The target is an ankyrin repeat domain-containing protein from Alicyclobacillus fastidiosus, and the sequence used may be just one domain of it. The site is a patch of short helices with adjoining loops and a strand, and the binder is a nanobody.

Target sequence: MEFIKHDDPLAISFVRAVKTGNLDALRRLLNEVPGLASKRAIDNKGGSRTTLHVVTDWPGYYPNGPVIVKMLIDAGADPNGSATGGTFSETPLHWAASSDDVDVAAALIDGGANIEVSGGQLVVATAHHWTMQ

Starting nanobody: QVQLQESGGGLVQAGGSLRLSCAASGSISGGRILGWYRQAPGKQRELVAAIIGYELLVYANSVKGRFTISRDNAANTVYLQMNSLKPEDTAVYYCNVILLLRPHSFKNYWGQGTQVTVSS

Computed backbone of the complex, before any changes:
Amino acid sequence: MEFIKHDDPLAISFVRAVKTGNLDALRRLLNEVPGLASKRAIDNKGGSRTTLHVVTDWPGYYPNGPVIVKMLIDAGADPNGSATGGTFSETPLHWAASSDDVDVAAALIDGGANIEVSGGQLVVATAHHWTMQ
Amino acid sequence: QVQLQESGGGLVQAGGSLRLSCAASGSISGGRILGWYRQAPGKQRELVAAIIGYELLVYANSVKGRFTISRDNAANTVYLQMNSLKPEDTAVYYCNVILLLRPHSFKNYWGQGTQVTVSS
């Protein structure tokens, strides 16, 4: 099943594990529910978001965010999946960038997130982090 | 509505340098993804460099160590400093600015491109 209702107890538990940075709970959910990382949460209006949109959701900076990104991608999440039902088809990288969540953005890029999603081919890029001193 | 105009392209000998500028008609201080892309004849457009958020710099492996992307929000301008240029850097270079409006919307702007030609 590709979709889970946003108010399903599984979806609620997943969101809680991600937003609290609870790696043990997340690992258990991923092991207990095959294909969970690649599922979408769907709302009553037919809008949907990927599991990676949960970790990039505003305001960002969830505990263990970069680790969770890697866990989800390794478990089958598509870093280029777009949210639906909004004005634009935003990816998890767009959401991380909007929050300036640099470490989560870097983890997404390392996991294969496209920076240009409309008409460009993915080019292998190395994240390079410059910190103002 | 933001309009982007690239400049600074031209013909240069291998080993030379160029600085590309991307002037925006409006503020780019809200830009969360700023990028330079290039397209050579017969090839698909590819990422050259990007700034994600304020401080995450991303470079294509082929230009890392030679190119530097930067922004000047007061001048509404994105730059690409290109050093140690090679013939394979020959392409049309495009500026891209994505303004990310919180929480879940964005505006995506492209420039018209500027030609860079590196002679051997």
């Amino acid at each position: 099943m590709e979709f889970i209702k946003h108010d399903d107890p599984l979806a609620i538990s997943f969101v809680r594990a991600v937003k609290t940075g609870n790696l043990d709970a997340l690992r258990r959910l991923l092991n207990e529910v095959p294909g969970l990382a690649s599922k979408r949460a769907i709302d009553n209006k037919g809008g949907s978001r990927t599991t990676l949109h949960v970790v990039t959701d505003w305001p960002g900076y969830y505990p263990n965010g970069p680790v969770i990104v890697k866990m989800l991608i390794d478990a089958g999440a598509d870093p280029n999946g777009s949210a639906t039902g909004g004005t634009f088809s935003e990816t998890p990288l767009h959401w991380a960038a909007s929050s300036d969540d640099v470490d989560v953005a870097a983890a997404l890029i390392d996991g294969g997130a496209n920076i240009e999603v409309s008409g460009g081919q993915l080019v292998v890029a190395t994240a390079h982090h410059w910190t103002m001193q | 509505q933001v309009q982007l105009q690239e400049s600074g392209g031209g013909l240069v000998q291998a080993g030379g340098s160029l600085r590309l500028s991307c002037a925006a008609s409006g503020s780019i201080s809200g830009g969360r993804i700023l990028g330079w892309y290039r397209q050579a004849p017969g090839k698909q457009r590819e990422l050259v460099a990007a700034i994600i958020g304020y401080e995450l710099l991303v470079y294509a492996n082929s230009v890392k160590g030679r190119f530097t992307i930067s922004r000047d929000n007061a001048a509404n301008t994105v730059y690409l400093q290109m050093n140690s240029l090679k013939p394979e850097d020959t392409a049309v270079y495009y500026c891209n600015v994505i303004l990310l409006l919180r929480p879940h919307s964005f505006k995506n702007y492209w420039g018209q491109g500027t030609q860079v030609t590196v002679s051997s």

Numbering runs sequentially along each chain rather than by an antibody scheme. The target's helices present Leu93, His94, Ala97, Ser98, Val102, Ala105, Ala106 and Ile109. Its loops add Trp58, Asp100, Ile115 and Glu116, and the strand spans Leu122 to Val124. All structures and effects here come from computation, and none from experiment. Each mutant is made from the running best, initially the starting nanobody, and compared with it.

The first mutant has threonine in place of Ile52, a CDR2 residue nestled against the target's Leu93, Ala97, Ile109 and Ile115. The change seems to hurt predicted binding badly, and the model finds no dependable pose. Threonine is shorter and carries a hydroxyl, so it probably fills this greasy hollow poorly. Ile52 stays.

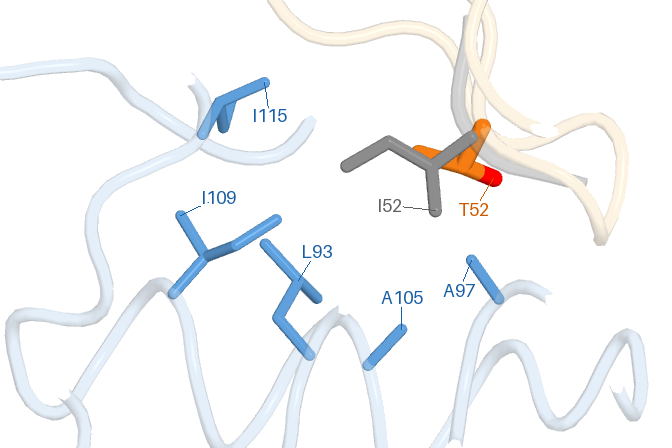
Threonine in place of Ile52, laid onto the earlier pose, with the old side chain gray, the new one orange and the target's Leu93, Ala97, Ile109 and Ile115 blue. Throughout, dashed lines are the polar contacts of just the one model drawn; the discussion ignores those that don't recur across predictions.

Next come proline in place of Gly53 in CDR2 and lysine in place of Arg102 in CDR3. The glycine only grazes the target's Ala97 and Asp100, and the arginine its Trp58 and Ser98. In this model, the pair appears to leave the binder far worse at binding, and it is dropped. No reliable pose emerges. Proline may forbid a backbone shape that glycine allows, though the lysine cannot be cleared.

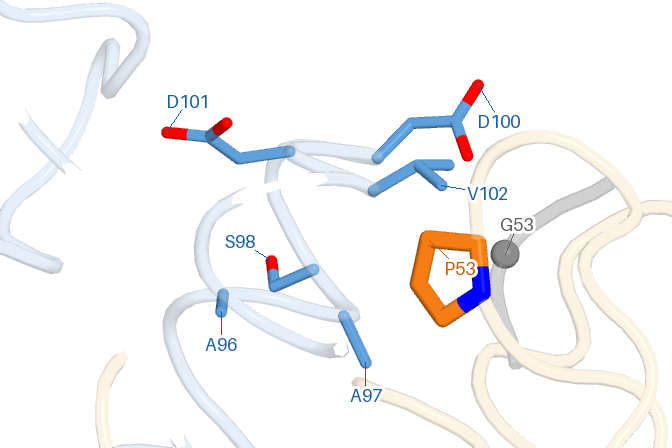
Proline in place of Gly53, overlaid on the earlier pose near the target's Ala97 and Asp100.

Phenylalanine goes in place of Leu100, which lies in CDR3 against the target's Ala97 and Ser98. This mutant's predicted affinity is maintained. The ring meets the same residues, suggesting room for a larger nonpolar group but no reward for it. The running best keeps leucine.

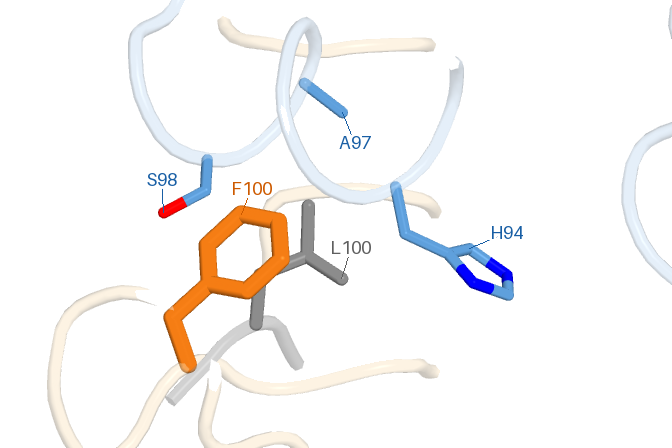
Phenylalanine in place of Leu100, with the target's His94, Ala97 and Ser98.

Another mutant combines serine in place of Tyr54 with aspartate in place of Ile98. The CDR2 tyrosine hydrogen-bonds through its backbone to the target's Asp100, while the CDR3 isoleucine brushes the target's His94. If we introduce both, we see steady binding in the prediction. Serine keeps the backbone bond and adds a side-chain bond to the same aspartate, and the binder's Asp98 bonds to the target's Ser118. The pose shifts, and the binder's Leu100 and Phe106 lose contact with the target's Ala97 and Glu90, respectively. Gains and losses may cancel, and neither change is kept.

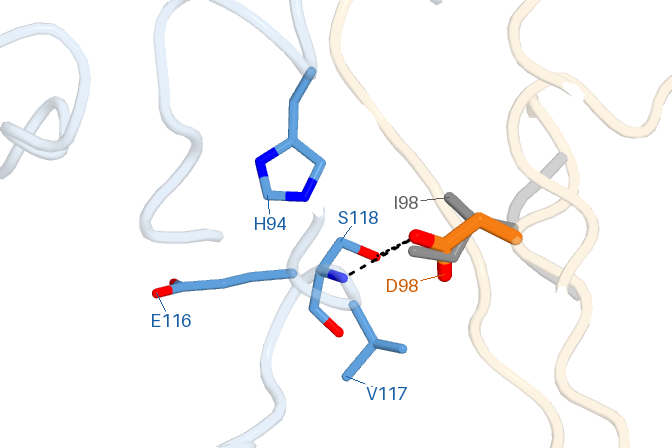
Aspartate in place of Ile98, with the target's His94, Glu116, Val117 and Ser118.

Valine in place of Leu56 is paired with tyrosine in place of Phe106. The CDR2 leucine covers the target's Val102, Ala105 and Ala106, and the CDR3 phenylalanine leans on its Glu90 and His94. As a variant of the running best, this is predicted to be a much weaker binder, with no trustworthy pose. Valine may fall short of the helix, or the new hydroxyl may fit badly. Both are discarded.

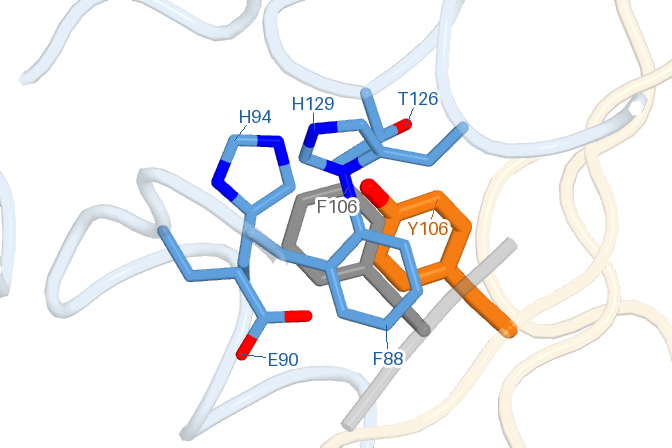
Tyrosine in place of Phe106, with the target's Phe88, Glu90 and His94.

Within CDR3, asparagine goes in place of Arg102 and valine in place of Pro103. The arginine skims the target's Trp58 and Ser98, and the proline rests on that tryptophan. The pair seems to hurt predicted binding and is set aside. The pose is uncertain, but losing proline could loosen the loop and remove a good partner for the aromatic ring.

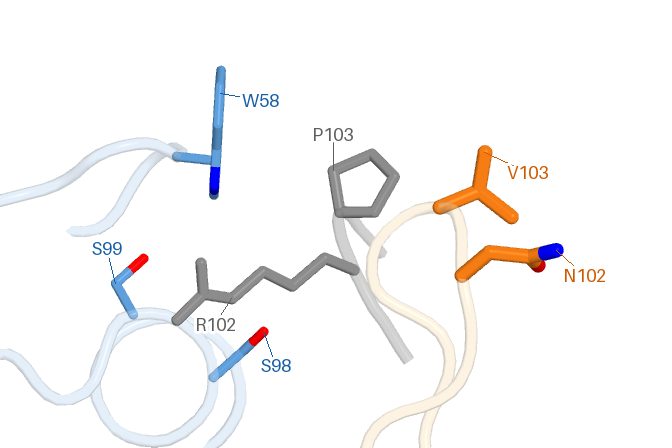
Valine in place of Pro103 and asparagine in place of Arg102, laid onto the earlier pose by the target's Trp58 and Ser98.

The next mutant carries serine in place of Val58, a CDR2 residue touching the target's Ile115, and isoleucine in place of Pro103, which meets the target's Trp58. In the model, these changes leave the binder far worse at binding, without a settled pose, and are rejected. Serine gives up nonpolar contact and the proline is again missing, so either could be responsible.

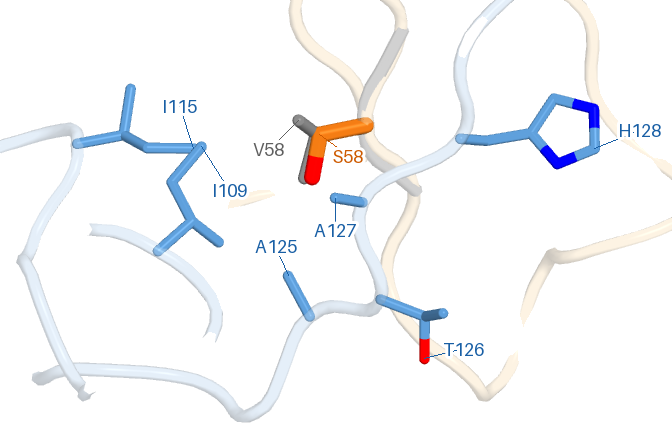
Serine in place of Val58, overlaid on the earlier pose near the target's Ile109 and Ile115.

Asparagine in place of Arg32 comes with histidine in place of Tyr54. The CDR1 arginine lies against the target's Ala97, and the tyrosine has its backbone bond to the target's Asp100. This mutant's computed affinity increases. Histidine keeps that bond, adds one from its side chain and presses against the aspartate, whereas asparagine hardly reaches Ala97. The binder's Asn61 also gains a backbone pairing with the target's Gln121. The firmer hold on the aspartate is a plausible cause, though the changes are not separated. Both enter the running best.

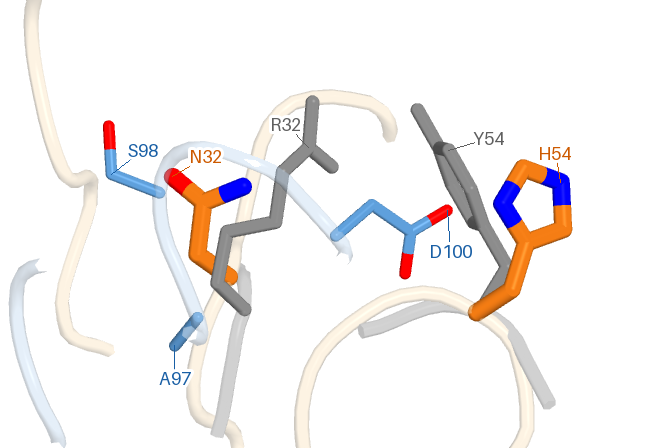
Histidine in place of Tyr54 and asparagine in place of Arg32, with the target's Ala97, Ser98 and Asp100.

In CDR3, glutamine goes in place of Leu100, which now touches the target's His94, Ala97 and Ser98, and asparagine in place of Leu101, which has no lasting contact. With both introduced, we expect looser binding. Glutamine hydrogen-bonds to the target's Ser98 but leaves the other helix residues, and asparagine finds no partner. The pose shifts, parting the binder's Lys64 from the target's Val123. Since phenylalanine is tolerated, position 100 may prefer a nonpolar group. Both leucines stay.

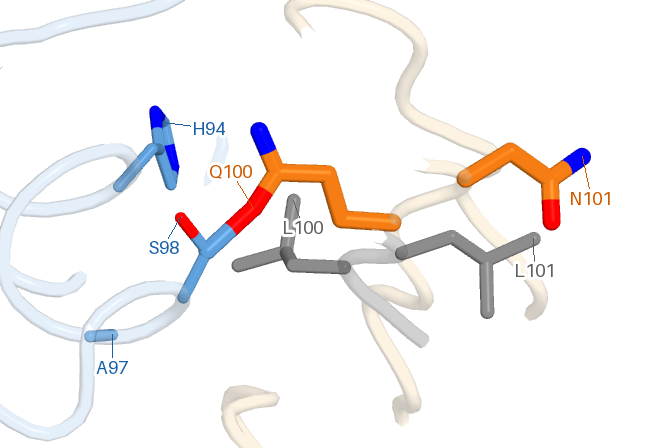
Glutamine in place of Leu100 and asparagine in place of Leu101, with the target's His94, Ala97 and Ser98.

In CDR2, serine in place of Leu57 accompanies phenylalanine in place of Val58. The leucine pairs backbone to backbone with the target's Ala125 and touches its Thr126, while the valine contacts its Ile115 and Leu122. The mutant is modelled as a weaker binder than the running best and is dropped. Serine holds nothing steadily, and phenylalanine keeps Ile115 but trades Leu122 for Ile109. In the shifted pose, the binder's Tyr59 and Asn61 lose their backbone bonds to the target's Val123 and Gln121. The bulky ring may be prying the paired strands apart.

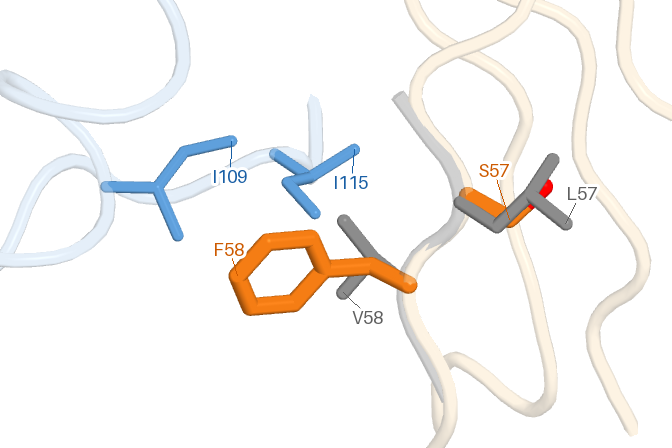
Phenylalanine in place of Val58 and serine in place of Leu57, with the old binder laid onto the new pose by the target's Ile109 and Ile115.

A single change puts lysine in place of Leu57, the partner of the target's Ala125 and Thr126. It seems not to matter for predicted binding. The pose nevertheless moves: lysine pairs its backbone with the target's Gln133, and nearby binder residues give up the target's Leu93 and Leu122 while picking up its Trp130 and Met132. The target's tail apparently offers a comparable alternative arrangement. Leucine is retained.

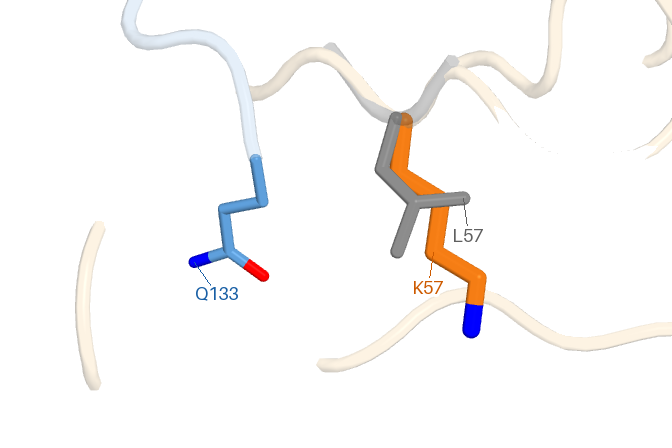
Lysine in place of Leu57, with the old binder laid onto the new pose beside the target's Gln133.

Serine in place of His54 is joined by lysine in place of Asn108. The histidine bonds to the target's Asp100, and the CDR3 asparagine has no stable partner. In this model, the pair appears to leave the binder better at binding. Serine preserves the backbone and side-chain bonds to the aspartate, and lysine forms a salt bridge with the target's Glu116. The new charge pair is the likelier source of the gain, although the changes arrive together. This becomes the running best.

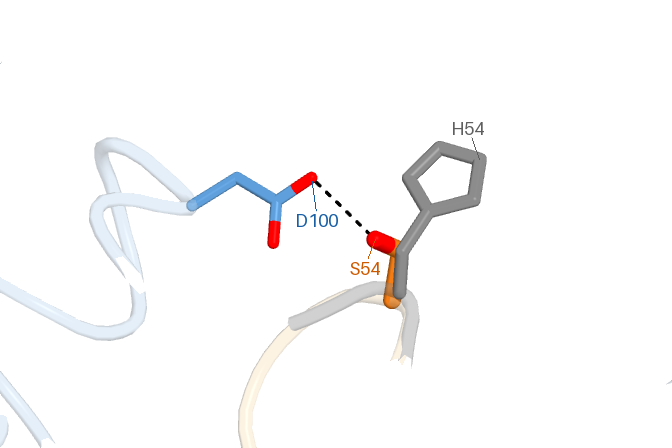
Serine in place of His54, with the target's Asp100.

Tyrosine then goes in place of Leu56, and isoleucine in place of Leu57. The former leucine sits among the target's Val102, Ala105, Ala106 and Val124, and the latter pairs with its Ala125. Predicted affinity falls sharply, and no credible pose is found. Tyrosine may be too large where valine may have been too small, but neither is tested alone. Both leucines remain.

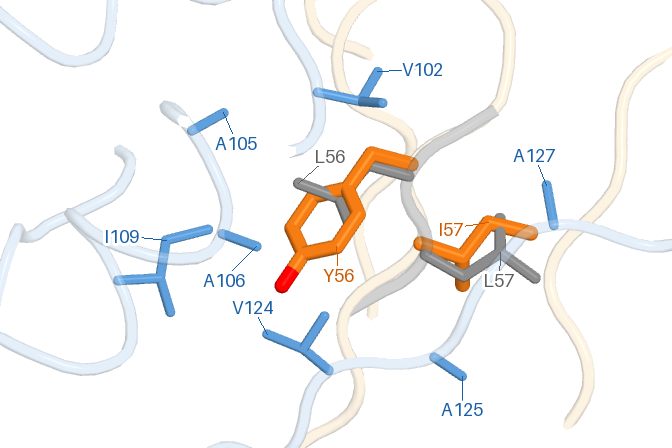
Tyrosine in place of Leu56 and isoleucine in place of Leu57, laid onto the earlier pose by the target's Val102, Ala105, Ala106, Val124 and Ala125.

Another mutant has histidine in place of Lys108, which forms the salt bridge with the target's Glu116. If we introduce it, the model shows looser binding. Histidine scarcely reaches the glutamate, and the binder's Trp110 loses contact with it too. Histidine is shorter and mostly neutral, so this supports a real contribution from the salt bridge. Lysine stays.

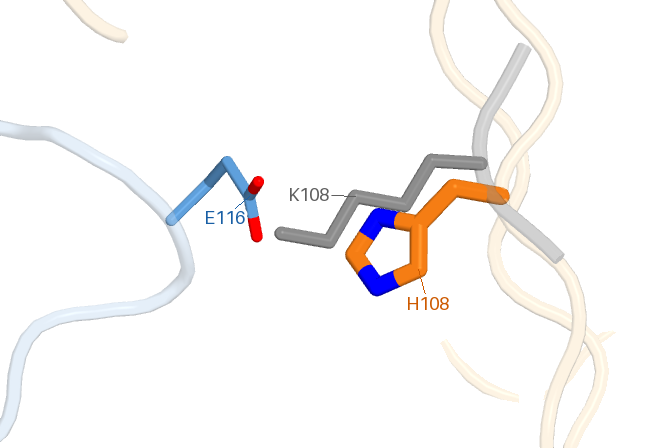
Histidine in place of Lys108, with the target's Glu116.

Aspartate in place of Ile98 returns, alone, with the isoleucine now lying against the target's Glu116. As a variant of the running best, it is a weaker binder in the prediction and is not kept. Aspartate bonds to the target's His94, the pose shifts, and the binder loses nonpolar contacts with the target's Val117, Leu122 and Val124. Repulsion from Glu116 may be the cause. That would fit the earlier neutral result, where the isoleucine had no such contact to lose and a second change came along.

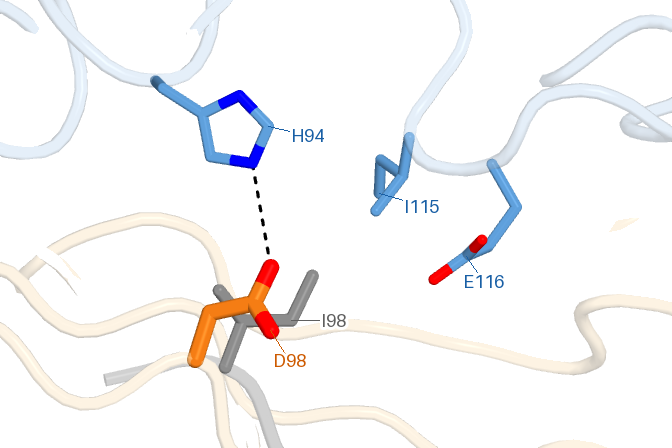
Aspartate in place of Ile98, with the target's His94, Ile115 and Glu116.

Phenylalanine goes in place of Tyr59, a CDR2 residue whose backbone pairs with the target's Val123. The change seems to make no difference to predicted binding. The pairing survives and the ring touches the target's Trp130, so the hydroxyl appears dispensable. The running best keeps tyrosine.

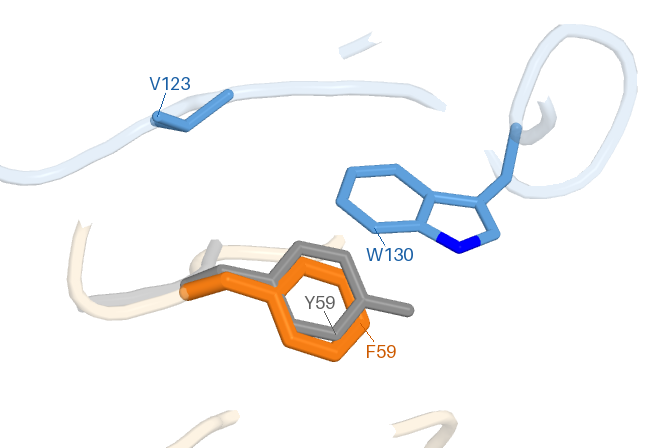
Phenylalanine in place of Tyr59, with the target's Val123 and Trp130.

Arginine goes in place of Asn32, which now touches the target's Ala97, restoring the original CDR1 residue. In this model, the change leaves the binder better at binding. Arginine stretches across the target's Ala97 and Ser98 and hydrogen-bonds to the serine's backbone. The binder's Pro103, His104 and Phe106 gain contacts with the target's Trp58, Asp57 and Ser98, respectively, while some others lapse. The longer reach probably helps seat CDR3, and suggests that the earlier gain owed more to histidine at 54 than to asparagine here. Arginine is kept.

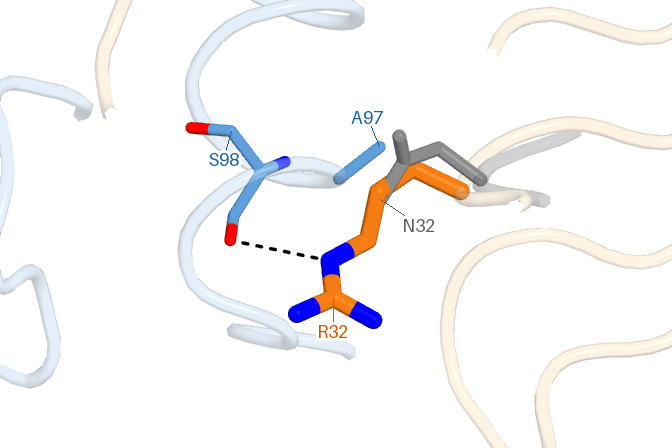
Arginine in place of Asn32, with the target's Ala97 and Ser98.

That mutant is the best overall. It differs from the start only by serine in place of Tyr54 and lysine in place of Asn108, yet is predicted to bind far better, with a confidently modelled interface.

Final nanobody: QVQLQESGGGLVQAGGSLRLSCAASGSISGGRILGWYRQAPGKQRELVAAIIGSELLVYANSVKGRFTISRDNAANTVYLQMNSLKPEDTAVYYCNVILLLRPHSFKKYWGQGTQVTVSS

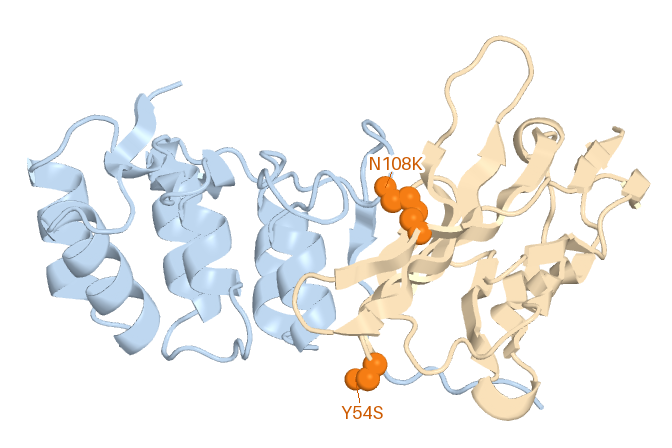
The final complex, with the target pale blue, the binder pale orange and the side chains that differ from the start as orange spheres.

The predictions favor a binder with medium-sized aliphatic side chains on the target's nonpolar patch: Ile52 against Leu93, Ala97 and Ile115, Leu56 against Val102, Ala105 and Ala106, and Val58 against Ile115 and Leu122. Beside these, the backbone of binder residues 57, 59 and 61 pairs with the target's Ala125, Val123 and Gln121. Around this core, the predictions favor a hydrogen-bond donor such as serine at 54 for the target's Asp100, lysine at 108 for its Glu116, and arginine at 32 for its Ala97 and Ser98. Nonpolar residues suit binder positions 98 and 100, and Pro103 and Phe106 are best left in place.

The clearest things to avoid, each tested singly, are threonine at 52, aspartate at 98 and loss of the positive charge at 108. Resizing Leu56 or Val58, putting proline at 53 and removing it from 103 also look unfavorable in the predictions, though that evidence comes only from paired changes.